Scientist: How does a small protein grip an exposed sheet that mixes greasy side chains with polar ones, beside a loop carrying negative charge? That is the problem posed by this site on pantoate--beta-alanine ligase from an unclassified Bradyrhizobium.

The target sequence is MSSRNRYLIQEERRRAGAIRGGLFAARAEFQAGERDGKELLVIAEQYLETVDRLQYLELFDADTLEPVESPLHRPATLCAAAYIGSTHLIDNVLLDRICPVAAPSCL

Our starting design, an 89-residue minibinder, is QSFYARLLARYVEEEALRQGVPVRARARQLEEPDENGRSPWLVRVETTDPNVPPLVSTHALDAKVGSSDEARRVARDVVRRFLAALAAQ

Here is the predicted structure of the unmutated complex.
Amino acid sequence: MSSRNRYLIQEERRRAGAIRGGLFAARAEFQAGERDGKELLVIAEQYLETVDRLQYLELFDADTLEPVESPLHRPATLCAAAYIGSTHLIDNVLLDRICPVAAPSCL
Amino acid sequence: QSFYARLLARYVEEEALRQGVPVRARARQLEEPDENGRSPWLVRVETTDPNVPPLVSTHALDAKVGSSDEARRVARDVVRRFLAALAAQ
Repeated sequence: MSSRNRYLIQEERRRAGAIRGGLFAARAEFQAGERDGKELLVIAEQYLETVDRLQYLELFDADTLEPVESPLHRPATLCAAAYIGSTHLIDNVLLDRICPVAAPSCL
Repeated sequence: QSFYARLLARYVEEEALRQGVPVRARARQLEEPDENGRSPWLVRVETTDPNVPPLVSTHALDAKVGSSDEARRVARDVVRRFLAALAAQ
């Protein structure tokens, strides 16, 4: 197995962390008071520039799952889906002013 | 929302109940399926039993849901994820 292969796998793992990093960055800004959904998407997207293909990055109402409009007035879920190498990754984070970042029930 | 979104939500509720944890579920297909029938989905699951610690979670997944059998397989996966989260609480 070549060292180039190990480097590519390690690089893909590092880039996969960017998806969760972007979601957490947007959640941190939401907790700090940001309510403009477009701004939250911009924040998350900055972390995703290294993915091979961004499939989806959008906000939905956390209860109804309908698309939301800015500004955010109700709990929302931020969903990201992207391709990194041969791996398809999808993840989401809850944006809720009542649920501190450290609270387990705010998944 | 589509027939399969309602079917998937129903199967999640049925499977969770079979596992002994009554829930309410809602599902949404976020985008049209690709050439292989796969699309991004959101599934919200909430405990409804007052004797179980409360949990609400939303599961984002890439899935093929175009038949009853596929919906059942996805529902089992969602319930497995939800029950794991409930146990870790």

Colleague: The structures and binding effects here are all computed estimates, which only experiments could confirm. At the start, the binder's first two strands meet the target loop from Ala62 to Pro67, its third strand hydrogen-bonds to target Asn92, and a binder loop rests on target Tyr56 and Phe60.

Scientist: Each round edits the working design, the best binder so far. Does p.Arg44Asn make it hold the target more firmly?

Colleague: No, less firmly, the prediction says. Binder Arg44, on the second strand, forms a salt bridge with target Asp63, hydrogen-bonds to the backbone of Ala62 and lies against Leu65. Short, neutral asparagine probably cannot replace that reach and charge, and the variant has no reliable modelled pose. Arg44 stays.

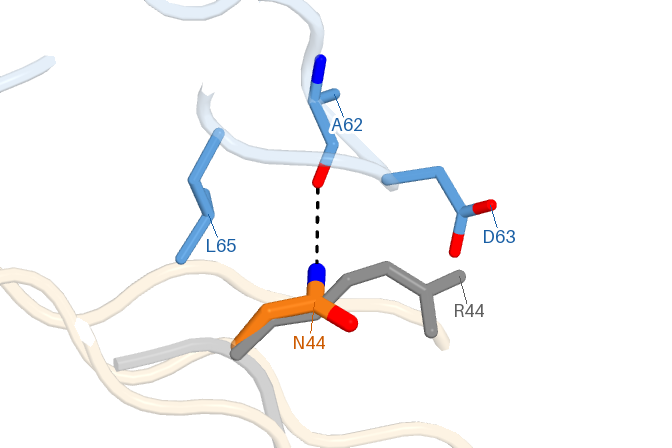
Binder edit p.Arg44Asn beside target Ala62, Asp63 and Leu65, with the old side chain gray, the new one orange and target residues blue. These views use one predicted model apiece and draw its polar contacts as dashes; the text counts only contacts that most of the models share.

Scientist: Is p.Pro40Leu an upgrade or a downgrade?

Colleague: A large predicted upgrade. On the binder's second strand, Pro40 only grazes target Gln55 and Ile90. Leucine settles against both, and against Tyr56 and Ala81 too. It seems to fill a mostly hydrophobic space that proline leaves open, and it joins the working design.

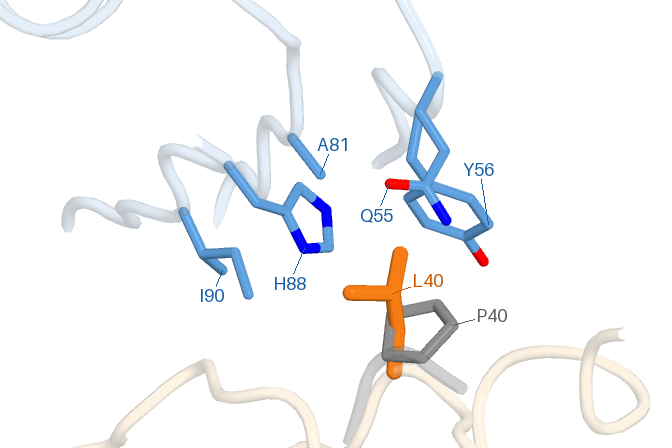
Binder edit p.Pro40Leu with target Gln55, Tyr56, Ala81, His88 and Ile90.

Scientist: Before I order p.Arg26Gly/p.Leu40Thr, does it hurt binding?

Colleague: Yes, predicted binding suffers badly. Glycine on the binder's first strand gives up Arg26's hydrogen bond to the target Asp63 backbone and its packing on Thr64. Binder Thr40 hydrogen-bonds to target Tyr56 but no longer reaches Gln55 or Ala81. Either loss could be responsible, so both original residues stay.

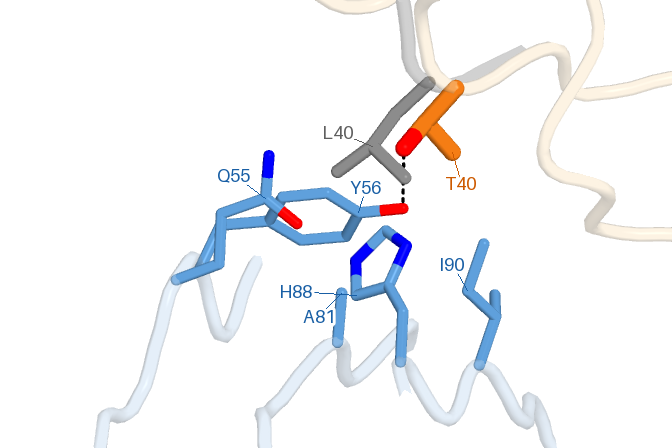
Binder edit p.Leu40Thr with target Gln55, Tyr56, Ala81, His88 and Ile90.

Scientist: Would you estimate that p.Leu30Trp/p.Leu61Met strengthens, weakens or preserves binding?

Colleague: It weakens it greatly, by this estimate. Leu30, in the binder's loop, rests on target Tyr56 and Phe60, while third-strand binder Leu61 just brushes target Ile90. Tryptophan may be too bulky beside those rings, but with no dependable pose and a second edit present, that is a guess. Neither is kept.

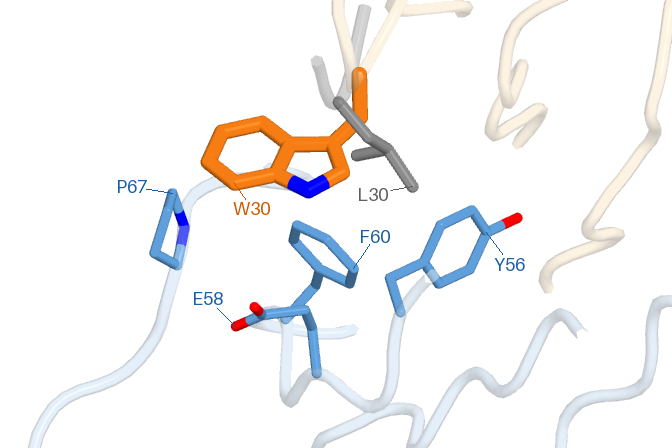
Binder edit p.Leu30Trp with target Tyr56, Glu58, Phe60 and Pro67.

Scientist: Characterise the effect of p.Pro22Arg/p.Leu30Ile.

Colleague: Favourable: modelled binding improves. Binder Ile30 still lies on target Tyr56 and Phe60, and its backbone now hydrogen-bonds to Tyr56. Branching close to the backbone may steady the loop for that bond. Binder position 22, also in a loop, makes no lasting target contact with either residue, though an indirect effect is possible. Both edits carry forward.

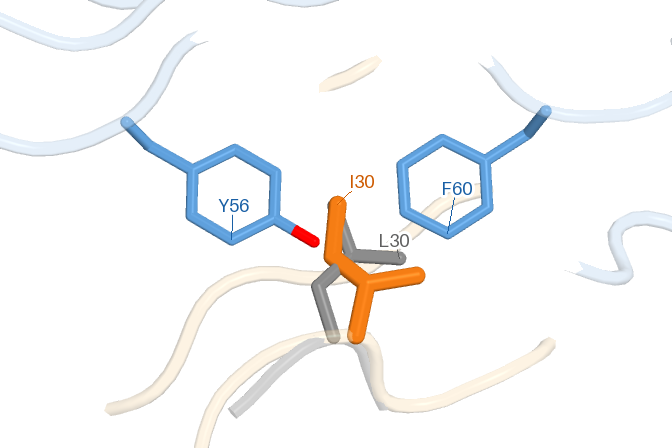
Binder edit p.Leu30Ile with target Tyr56 and Phe60.

Scientist: I'm curious whether p.Ile30Leu/p.Ala85Ser gives a firmer hold.

Colleague: No, the expected hold is about as firm. Binder Leu30 keeps the aromatic packing but loses the backbone bond to target Tyr56. On the binder's second helix, Ser85 rests against target Leu107, which alanine hardly reaches. These shifts might offset each other. The working design is unchanged.

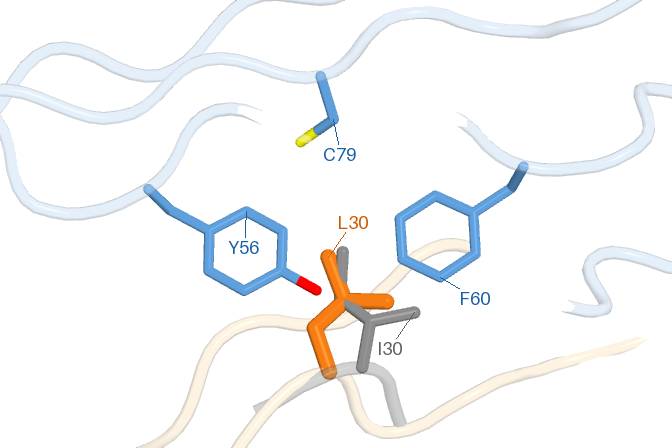
Binder edit p.Ile30Leu with target Tyr56, Phe60 and Cys79.

Scientist: Upgrade or downgrade for p.Glu31Pro/p.Leu55Met?

Colleague: A downgrade in the prediction. Glu31, in the binder's loop, hydrogen-bonds to target Gln55 and packs against it and Tyr56. Proline retains only a glancing contact with Tyr56, and binder Ile30 loses its backbone bond, perhaps because proline reshapes the loop. On the binder's third strand, Met55 also drops leucine's contact with target Ser105. The pair is set aside.

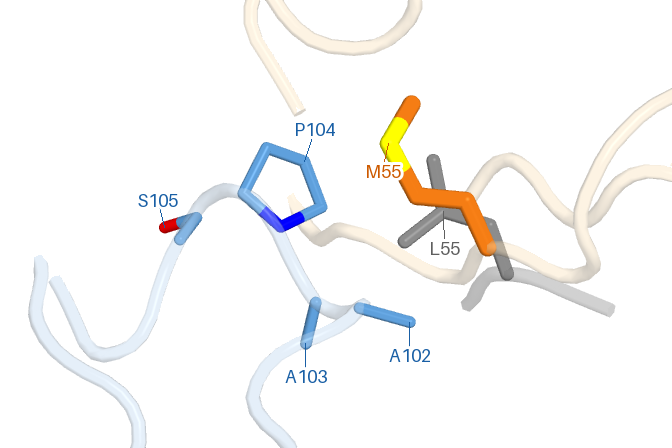
Binder edit p.Leu55Met with target Ala102, Ala103, Pro104 and Ser105.

Scientist: Would p.Ile30Leu alone hurt binding?

Colleague: Yes, computed binding suffers. Both residues cover target Tyr56 and Phe60, but with leucine the backbone bond to Tyr56 disappears. This isolates position 30 and suggests that the bond gives isoleucine its advantage in this setting. Binder Ile30 stays.

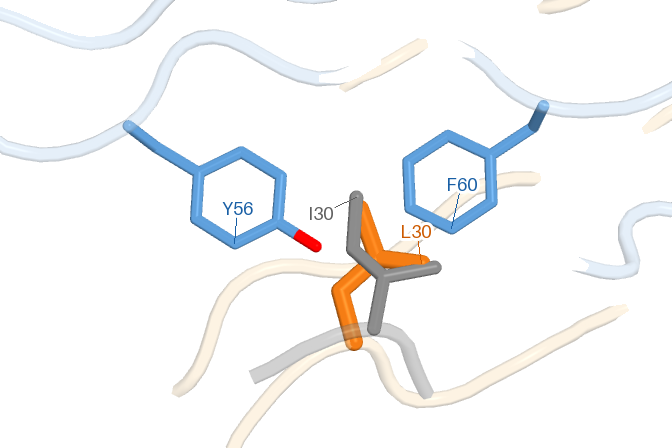
Binder edit p.Ile30Leu with target Tyr56 and Phe60.

Scientist: What is your best estimate for p.Ile30Ala/p.Ala60Ile?

Colleague: Much weaker binding, by this estimate. Binder Ala30 loses target Phe60 and the bond to Tyr56. On the binder's third strand, Ile60 adds packing against target Cys79 and Ile90 but forfeits alanine's backbone hydrogen bond to Asn92. The extra bulk may push the strands apart, though the shrunken loop residue could matter as much. Both are dropped.

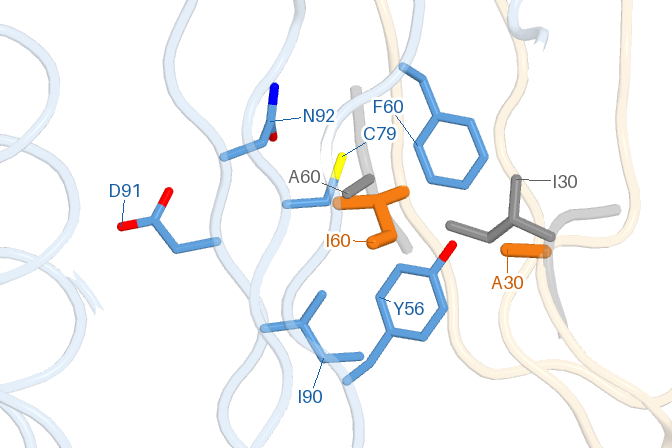
Binder edits p.Ala60Ile/p.Ile30Ala with target Tyr56, Phe60, Cys79, Ile90, Asp91 and Asn92.

Scientist: How would you characterise p.Ala60Pro/p.Leu61His?

Colleague: Strongly unfavourable for predicted binding. Binder Pro60 touches target Cys79, Ile90 and Asn92, but the backbone bond to Asn92 is gone. Proline has no amide hydrogen to donate, which makes it a poor strand partner and the likelier cause. Binder His61, like leucine, only skims target Ile90. The working design stands.

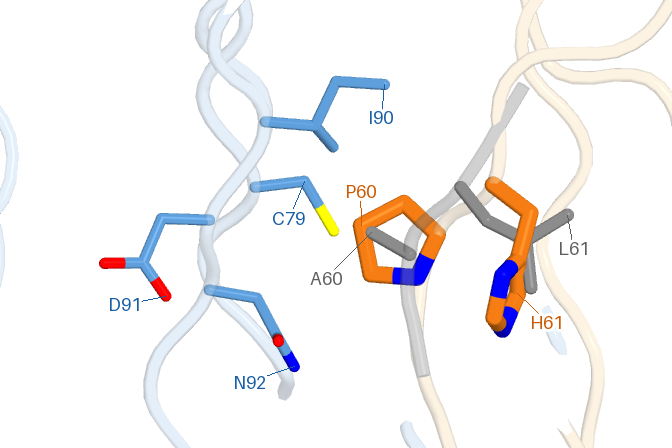
Binder edits p.Ala60Pro/p.Leu61His with target Cys79, Ile90, Asp91 and Asn92.

Scientist: Does p.Leu55Phe/p.Asp62Ile leave the target more firmly bound?

Colleague: Yes, more firmly, as modelled. Binder Asp62, on the third strand, packs only against target Ile90, whereas isoleucine spreads across His88, Leu89 and Ile90. A strand-favouring hydrophobic residue plausibly suits that stretch better than a carboxylate. Binder Phe55 loses the contact with target Ser105, so the contacts offer no case for it, but the edits are not separated. Both enter the working design.

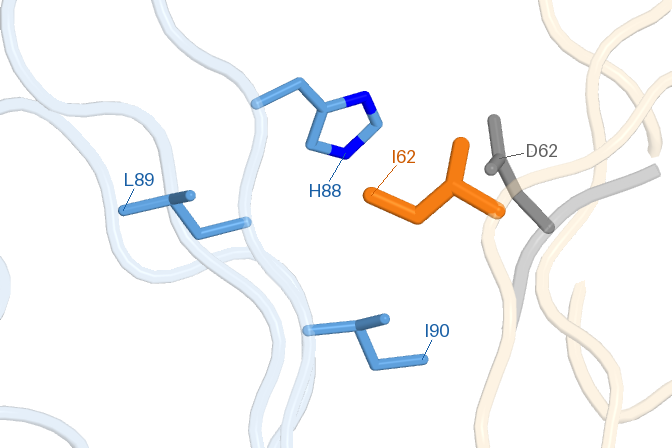
Binder edit p.Asp62Ile with target His88, Leu89 and Ile90.

Scientist: Is p.Ser57Asp/p.Ala60Asn a step up or down?

Colleague: A long step down in predicted binding. Binder Asn60 hydrogen-bonds to target Asn92 and the backbone of Asp91, but these replace alanine's backbone bond. Binder Leu40 also slips off target Ile90, and binder Ile62 off target Leu89. The new polar contacts may come at the cost of the surrounding fit. Third-strand binder position 57 stays clear of the target either way. Neither edit is kept.

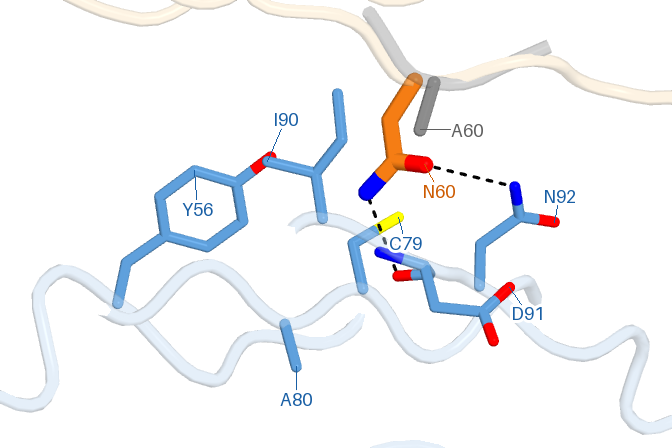
Binder edit p.Ala60Asn with target Tyr56, Cys79, Ala80, Ile90, Asp91 and Asn92.

Scientist: Before p.Arg28Lys/p.Phe55Leu goes on the order sheet, does it cost any binding?

Colleague: Yes, binding is expected to suffer. Lys28, on the binder's first strand, keeps the salt bridge with target Glu66 but loses arginine's hydrogen bond to the Leu65 backbone. Arginine's broad guanidinium group can serve both partners, so charge alone may not suffice. Binder Leu55 regains target Ser105, yet that reversal could still contribute to the decline. Binder Arg28 and Phe55 remain.

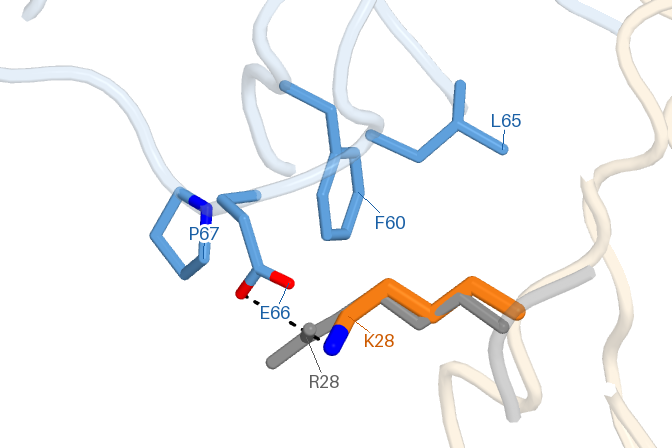
Binder edit p.Arg28Lys with target Phe60, Leu65, Glu66 and Pro67.

Scientist: Does p.Ile30Leu/p.Glu31Leu strengthen, weaken or preserve binding?

Colleague: It strengthens it, by this estimate. Binder Leu30 again gives up the backbone bond to target Tyr56, but binder Leu31 lies against both Gln55 and Tyr56 of the target, where glutamate now touches only Tyr56. Since p.Ile30Leu alone is unfavourable in an earlier background, the nonpolar packing at 31 is the likelier source of the gain. Both are adopted.

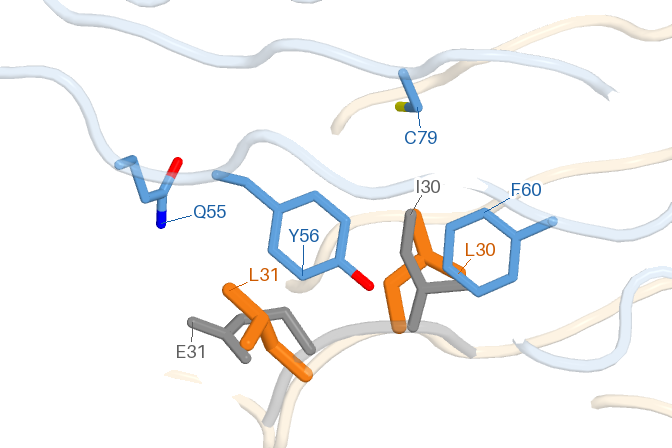
Binder edits p.Ile30Leu/p.Glu31Leu with target Gln55, Tyr56, Phe60 and Cys79.

Scientist: Describe the effect of p.Leu42Phe/p.Leu61Met.

Colleague: Unfavourable: computed binding falls. Leu42, on the binder's second strand, sits against target Phe60 and Cys79. Phenylalanine keeps Phe60 and trades Cys79 for Leu65, Thr77 and Asn92. Meanwhile binder Arg28 loses its salt bridge to target Glu66, and binder Glu46 comes near the like-charged target Asp63. The ring may shift the interface, although binder Met61, still marginal at target Ile90, cannot be excluded. Both leucines stay.

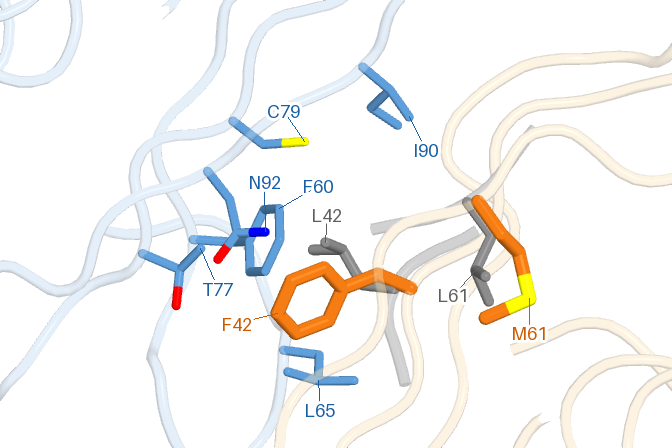
Binder edits p.Leu42Phe/p.Leu61Met with target Phe60, Leu65, Thr77, Cys79, Ile90 and Asn92.

Scientist: Would p.Arg28Asp/p.Leu40Met hold the target more firmly?

Colleague: No, far less firmly in the prediction, and no trustworthy pose emerges. Aspartate puts negative charge where binder Arg28 pairs with target Glu66, so repulsion is plausible. Flexible methionine may also fit less snugly than binder Leu40 between target Tyr56 and Ile90. Their shares are unknown, and neither is kept.

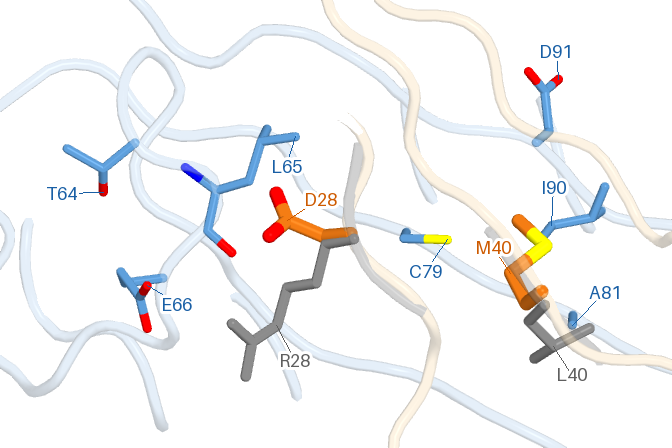
Binder edits p.Leu40Met/p.Arg28Asp, laid onto the earlier design's pose, with target Thr64, Leu65, Glu66, Cys79, Ala81, Ile90 and Asp91.

Scientist: Which design comes out best overall?

Colleague: The one carrying p.Pro22Arg/p.Glu31Leu/p.Pro40Leu/p.Leu55Phe/p.Asp62Ile, with position 30 back at leucine. It has a confidently modelled interface and is predicted to bind far better than the start.

Its sequence is QSFYARLLARYVEEEALRQGVRVRARARQLLEPDENGRSLWLVRVETTDPNVPPFVSTHALIAKVGSSDEARRVARDVVRRFLAALAAQ

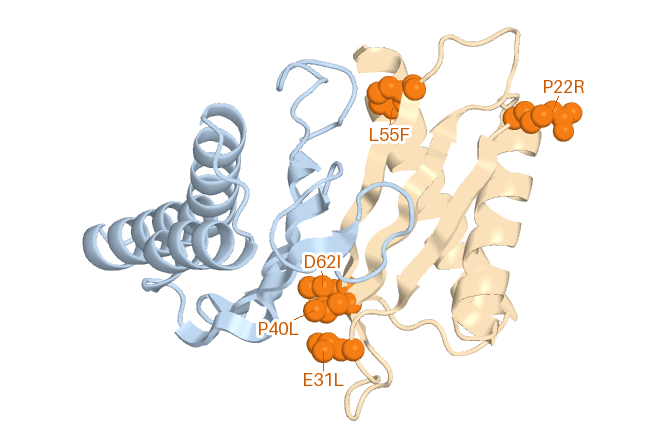
The whole final complex, with the target pale blue, the binder pale orange and side chains that differ from the start as orange spheres.

Scientist: So what does this target want from a binder?

Colleague: The predictions favour arginines at binder positions 26, 28 and 44, where they can reach the backbone and acidic side chains of the target loop around Asp63 and Glu66. They favour medium-sized aliphatic residues across the sheet: binder Leu40 against target Tyr56, Ala81 and Ile90, binder Leu42 against target Phe60 and Cys79, and binder Ile62 along target His88 to Ile90. Over target Gln55, Tyr56 and Phe60, they favour leucine at binder position 31 and leucine or isoleucine at 30, depending on context. Binder Thr58 and a small Ala60 maintain the backbone bonds to target Asn92.

Though many edits come in pairs, the predictions argue against replacing those arginines with shorter or acidic residues, putting large rings at binder positions 30 or 42, or placing proline at 31 or 60. Extra contacts at binder position 60 are a poor predicted trade when they displace its backbone bond to the target.